# Side chains at the interface of a minibinder and a PqqD family protein

A helical tryptophan is the landmark of this site on the target, a PqqD family protein from Actinomycetes.

Target sequence: MMAITTAPGVTQRMLANGHLELTCRTTNRHIECEPVAAAMWIALKQHNGDVDQAATTLSTLWETNEDDTRYDLIALAGSLCSLGMATES

Starting minibinder, 86 residues: MSEEERLEREFREYLEEAARLPPRTRRLELLSYVLKIQEFAGGDPEKIRRWKRIFRRVLEHFEEIQREVARRGGYVPDSPLYIRIQ

In silico complex, binder last:
């Protein structure tokens, strides 16, 4: 079981346009997640980093294939880890 | 201004931005906005339920909002990019 968590020193802020801003204090890096990526990150966070549970929640809400949604979540998590905004534990 | 009036304004502003999204992205975003409401309303179930009710009420006017945005000429090009680095 793999859990994706927010990296140390990273804060988040929701923007009015539905984007999610992530800021890392230790690297001073700023990124902006577009609305769907923001929803995926929020779903991960609400499920304590559990990709399977987030995929079930999102695919149910979106009426999309759960395996495809899980793949997208894994891709997002990988990108955020590469950018220093998340960690795999 | 009451909390309800503030939330209605904020949700309408959000819907104006959502109306500029490409159709599929807009559908996904609107369906999942409930998750964002839960995150930012905090852990109080009554507050979450009230915020969702207010959002649904504002959402009933989305077609009108879409017409207003279109009339002002707003359109966001379809983009597959999910993350922007600044």
């Amino acid at each position: 079981m793999m859990a994706i968590t927010t990296a140390p020193g990273v804060t988040q802020r929701m923007l009015a346009n539905g984007h999610l801003e992530l800021t890392c204090r230790t690297t001073n890096r700023h990124i902006e997640c577009e609305p769907v990526a923001a929803a995926m990150w929020i779903a991960l966070k609400q499920h304590n980093g559990d990709v399977d549970q987030a995929a079930t929640t999102l695919s149910t809400l979106w009426e999309t294939n759960e395996d495809d949604t899980r793949y997208d979540l894994i891709a997002l998590a990988g990108s955020l880890c590469s950018l220093g905004m998340a960690t795999e534990s | 201004m009451s909390e309800e009036e503030r939330l209605e304004r904020e949700f309408r502003e959000y819907l104006e931005e959502a109306a500029r999204l490409p159709p599929r992205t807009r559908r996904l975003e609107l369906l999942s906005y409930v998750l964002k409401i839960q995150e930012f309303a905090g852990g109080d179930p009554e507050k979450i339920r009230r915020w969702k009710r207010i959002f649904r009420r504002v959402l009933e006017h989305f077609e009108e909002i879409q017409r207003e945005v279109a009339r002002r000429g707003g359109y966001v090009p379809d983009s597959p990019l999910y993350i922007r680095i600044q």

That tryptophan, target W62, meets binder R27, L28, L31 and S32 on helix 2. Binder helix 1 lies by target N17 and G18, while the binder's tail pairs with the target backbone from H30 to E34. All structures and binding outcomes here come from computation, not experiment. Substitutions are always in the binder.

## 1. K36E and Y82F

Compared with the starting design, the mutant carrying K36E and Y82F shows a predicted loss of affinity. Binder K36 packs against target M14, A38 and A39 and hydrogen-bonds to the backbone of G18 and P35. Glutamate cannot donate those bonds, whereas phenylalanine could keep Y82's backbone bond to target E34. The mutant has no reliable pose to confirm this, and neither substitution is kept.

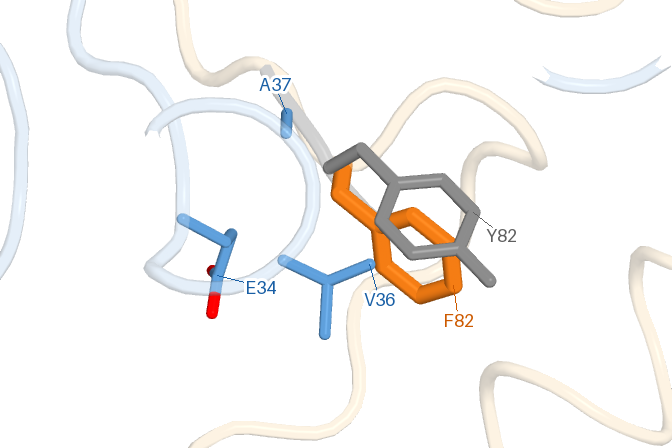
Y82F, with the old side chain gray, the new one orange, and target E34, V36 and A37 blue. In every panel, a dashed line is a polar contact in that particular model; the discussion ignores those that don't recur across predictions.

## 2. E29I and K36Y

Once E29I and K36Y are introduced, the predicted interaction strengthens. Binder I29 keeps the contact with target P35 and adds V36, nonpolar neighbours that plausibly suit it better than glutamate. Binder Y36 gives up the lysine's hydrogen bonds and lies against target M14 and G18. Nearby, binder E17 gains a hydrogen bond to target H19. Both substitutions carry forward.

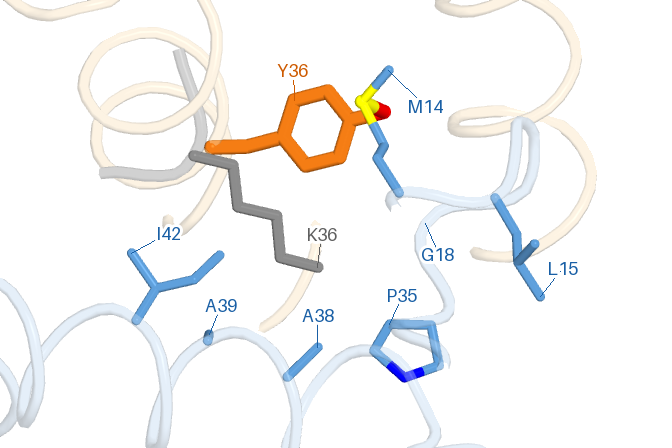
K36Y among target M14, G18, P35, A38 and A39.

## 3. Y36K

With Y36K in place, the binder is predicted to underperform the best design so far. The ring covering target M14 and G18 is gone, and the binder's placement becomes uncertain. Since I29 remains, this reversal shows that tyrosine contributes in its own right, so Y36 stays.

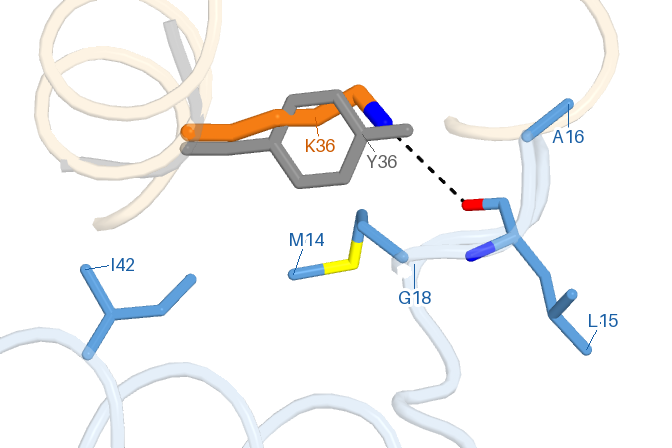
Y36K beside target M14, A16 and G18.

## 4. Y36K and Y82G

Against the best design so far, the mutant carrying Y36K and Y82G shows a large loss of predicted affinity. It has no dependable pose and fares worse than Y36K alone. Binder Y82 only grazes target E34 and A37, so the extra cost may come from glycine loosening the tail.

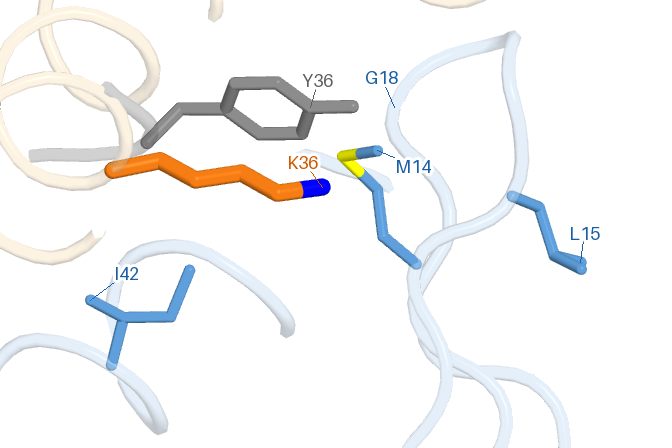
Y36K laid onto the earlier pose, near target M14, L15, G18 and I42.

## 5. Y14D

Once Y14D is introduced, the modelled interaction weakens sharply. Binder Y14, on helix 1, rests on target G18, where the absence of a side chain lets a ring approach the backbone. Aspartate probably cannot cover that surface and would be costly to bury, though its position is unresolved.

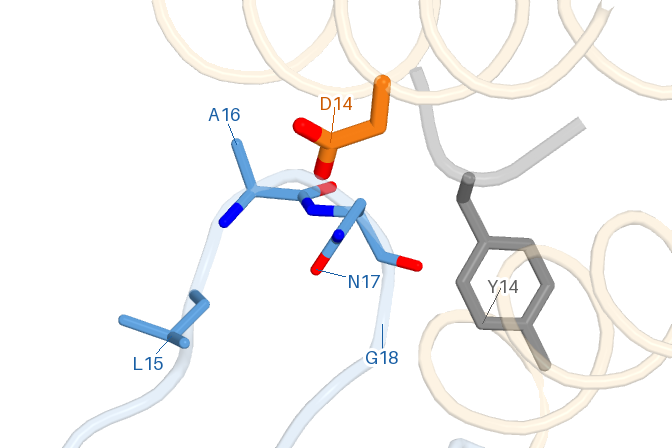
Y14D laid onto the earlier pose, facing target L15, A16, N17 and G18.

## 6. E17L

With E17L in place, the binder is expected to fall far below the best design so far. Binder E17 lies against target N17 and H19 and hydrogen-bonds to the histidine. No trustworthy pose emerges, but leucine cannot make that bond and seems ill suited to this polar patch.

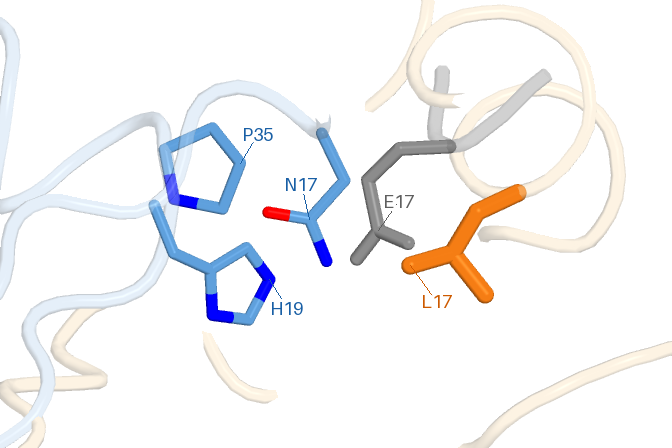
E17L laid onto the earlier pose, with target N17, H19 and P35.

## 7. L35H and Y82R

Relative to the best design so far, the mutant carrying L35H and Y82R shows a steep drop in computed affinity. Binder L35, on helix 2, touches target L61, while Y82 makes only glancing contact. A polar histidine in a largely hydrophobic spot is the likelier culprit, but the pose is uncertain and the effects are not separated.

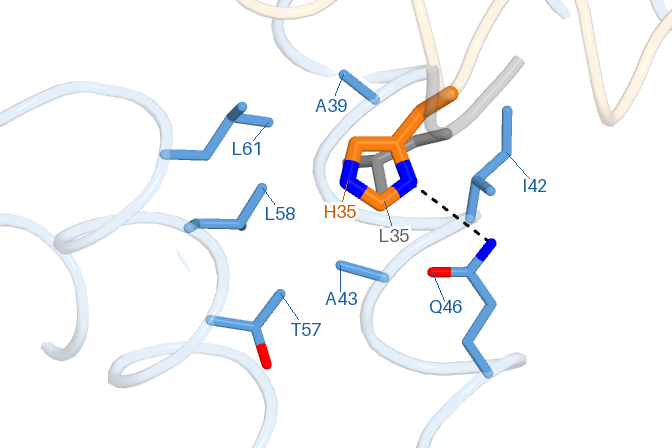
L35H among target A39, I42, Q46 and L61.

## 8. L35P and R84K

Once L35P and R84K are introduced, the predicted interaction weakens greatly. Proline probably distorts helix 2 where L35 meets target L61 and Q46. Lysine keeps R84's charge but may not reproduce its salt bridge to target E34. Without a settled pose, both explanations are inferences.

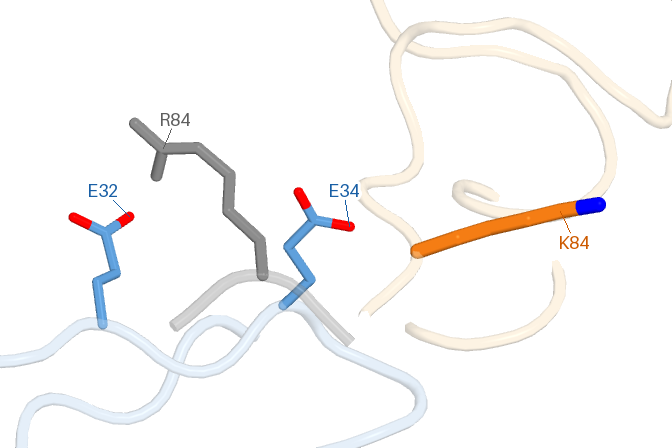
R84K laid onto the earlier pose, beside target E32 and E34.

## 9. F40L

With F40L in place, the binder is predicted to outperform the best design so far by a wide margin. Either side chain contacts target M14, so the differences appear elsewhere. Binder L35 gains target A39 and I42, and binder E17 reaches target P35, although L35's backbone bond to target Q46 and binder E39's salt bridge to target K45 disappear. The smaller leucine may let helix 2 seat more snugly. It carries forward.

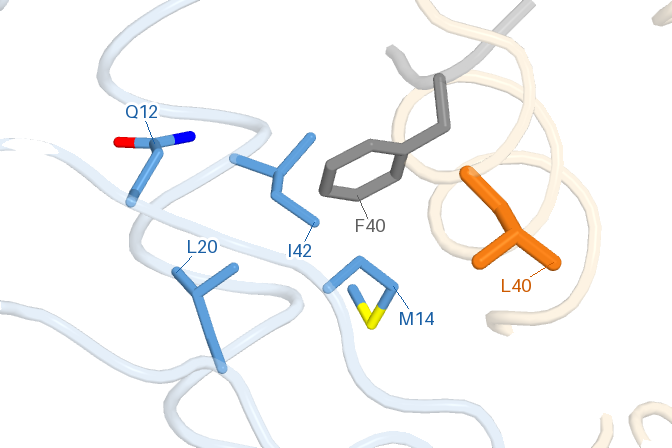
F40L near target Q12, M14, L20 and I42.

## 10. E17A and L40Q

Compared with the best design so far, the mutant carrying E17A and L40Q shows a large predicted loss of affinity. Alanine cannot hydrogen-bond to target H19 as E17 does, and glutamine puts a polar group where leucine meets target M14. Either could be costly, and the binder cannot be placed with confidence.

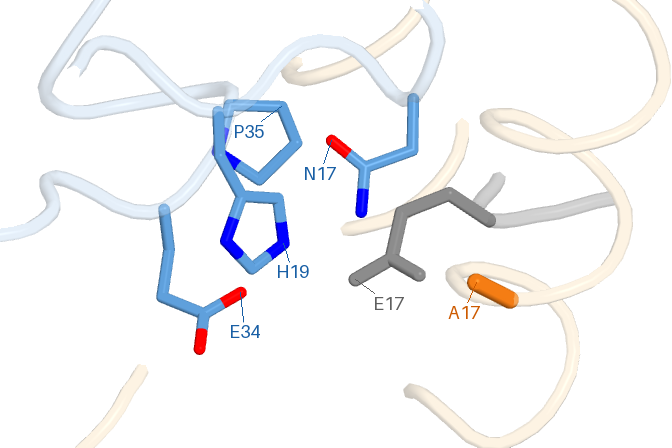
E17A laid onto the earlier pose, with target N17, H19, E34 and P35.

## 11. I29F and Q86H

Once I29F and Q86H are introduced, the computed interaction becomes much weaker. Yet binder F29 keeps target P35 and adds G18, while the terminal H86 preserves the glutamine's bonds to target H30 and E32 and adds packing with I31. The contacts do not explain the loss.

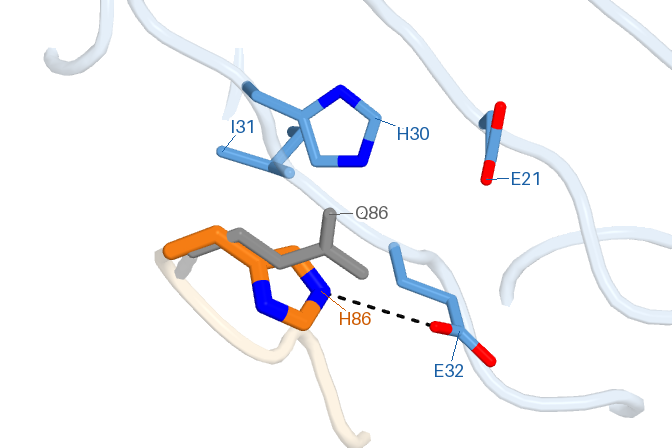
Q86H beside target E21, H30, I31 and E32.

## 12. L28I and E39Y

With L28I and E39Y in place, the binder is predicted to trail far behind the best design so far. Binder Y39 keeps the glutamate's contacts with target Q12, M14 and I42. Binder I28 still touches target W62 but loses the backbone bond to it and the packing with V36, and binder L35 leaves target I42. The β-branched isoleucine may fit this helix poorly, though it is not tested alone.

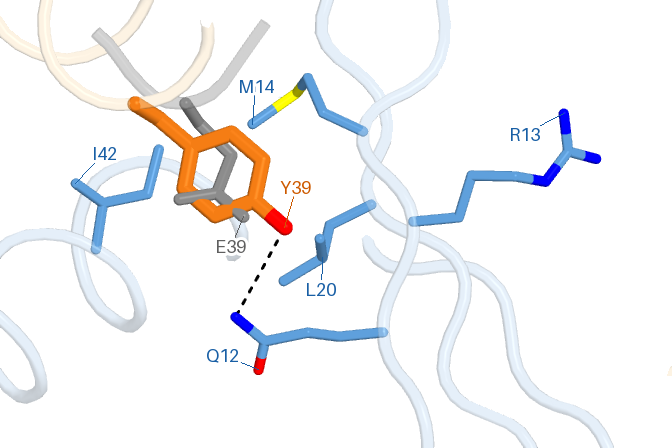
E39Y among target Q12, M14, L20 and I42.

## 13. E10M and L21R

Against the best design so far, the mutant carrying E10M and L21R shows a gain in predicted affinity. Binder M10 touches target A16, as the glutamate does. In the loop after helix 1, L21 has no lasting partner, whereas R21 forms a salt bridge with target E34, which also gains a bond from the backbone of binder S79. The charge pair is a plausible cause, despite the acidic binder D78 now lying near E34. Both substitutions carry forward.

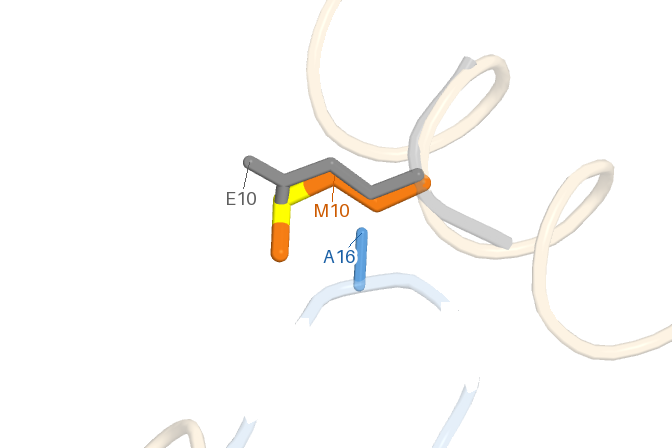
E10M next to target A16.

## 14. R21L and I83Y

Once R21L and I83Y are introduced, the modelled interaction weakens. Target E34 loses its salt bridge to binder R21 and its bond to the S79 backbone. In the tail, I83 rests on target L76, but tyrosine finds no consistent contact. Either loss could account for the result.

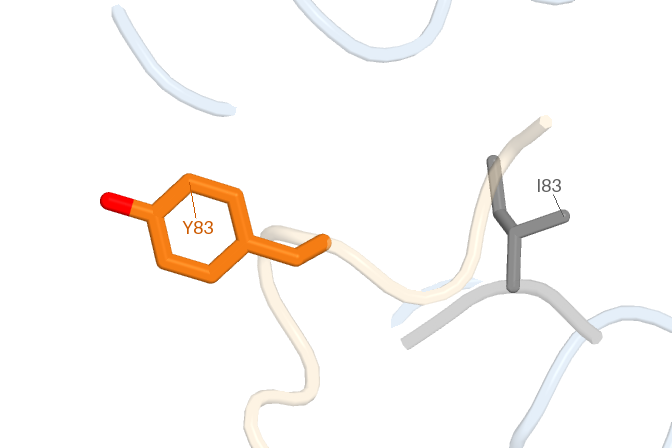
I83Y with the old binder laid onto the new pose and no target residue close enough to draw.

## 15. E13R and Y36R

With E13R and Y36R in place, the binder roughly matches the best design so far in predicted affinity. Binder R13 keeps target A16 but loses N17. Binder R36 still lies on target M14 and hydrogen-bonds to the backbone of L15 and A16, which suggests that lysine's shortfall here concerns shape or reach more than charge. Neither substitution is kept.

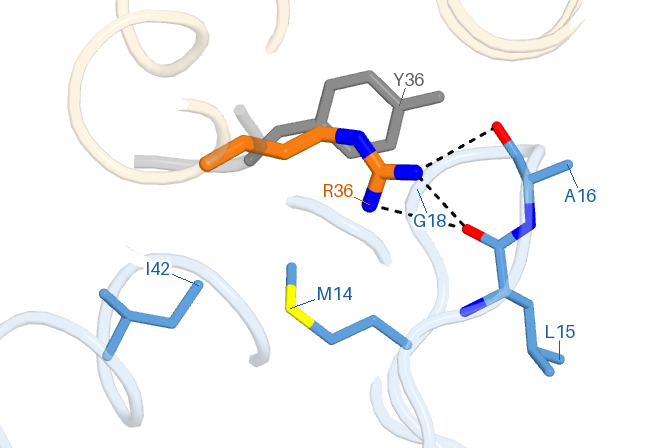
Y36R beside target M14, L15, A16 and G18.

## 16. R21I and R27K

Compared with the best design so far, the mutant carrying R21I and R27K shows a loss of computed affinity. Isoleucine gives up the salt bridge to target E34. Binder K27 still pairs with target E63 but lacks the arginine's hydrogen bond to the W62 backbone, so both substitutions may contribute.

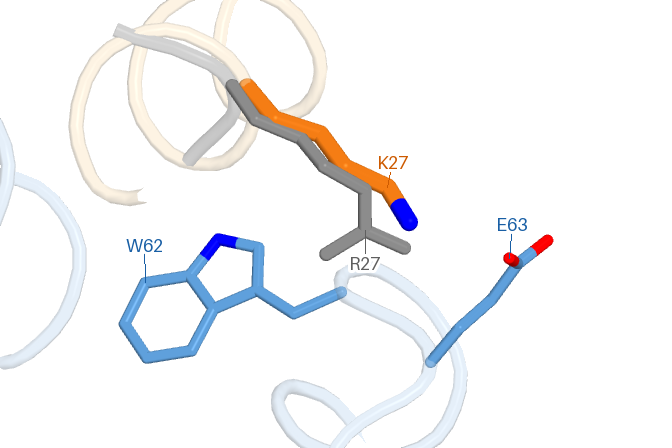
R27K facing target W62 and E63.

## 17. E39W and Y82R

Once E39W and Y82R are introduced, the predicted interaction persists essentially unaltered. Binder W39 trades a hydrogen bond to target Q12 for packing on Q12 and L20, and binder R82 retains the backbone bond to target E34. This tolerance of arginine adds to the suspicion on L35H in mutant 7. Neither substitution is kept.

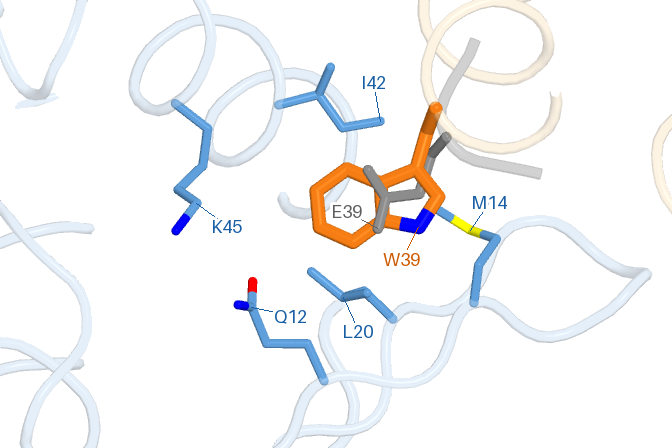
E39W among target Q12, M14, L20 and I42.

## The best design and what the target favors

The best design overall is mutant 13, which carries E10M, L21R, E29I, K36Y and F40L. It has a confidently modelled interface and is predicted to bind far better than the start.

Final sequence: MSEEERLERMFREYLEEAARRPPRTRRLILLSYVLYIQELAGGDPEKIRRWKRIFRRVLEHFEEIQREVARRGGYVPDSPLYIRIQ

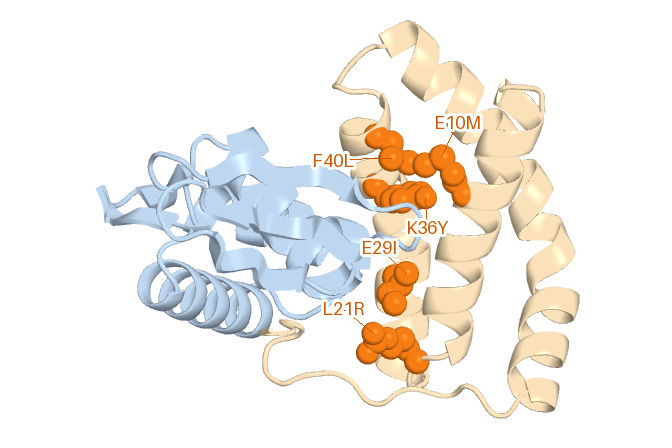
The final complex, with the target pale blue, the binder pale orange and side chains that differ from the start as orange spheres.

On binder helix 2, the predictions favor aliphatic side chains: L28 and L31 at target W62, I29 at target P35, L35 at target A39, I42 and L61, and leucine over phenylalanine at position 40 against target M14. Position 36 prefers tyrosine to lysine, with arginine apparently tolerated. Helix 1 does best with an aromatic Y14 over target G18 and a hydrogen-bonding E17 at target H19.

The favored design also offers R21 and R27 to target E34 and E63, respectively. Its tail pairs by backbone with target E32 and E34 and sets the hydrophobic I83 and I85 on target L76 and L83.

The predictions argue most directly against aspartate at binder position 14, leucine at 17 and lysine at 36. Paired substitutions suggest also avoiding histidine or proline at 35, glycine at 82 and an aliphatic residue at 21.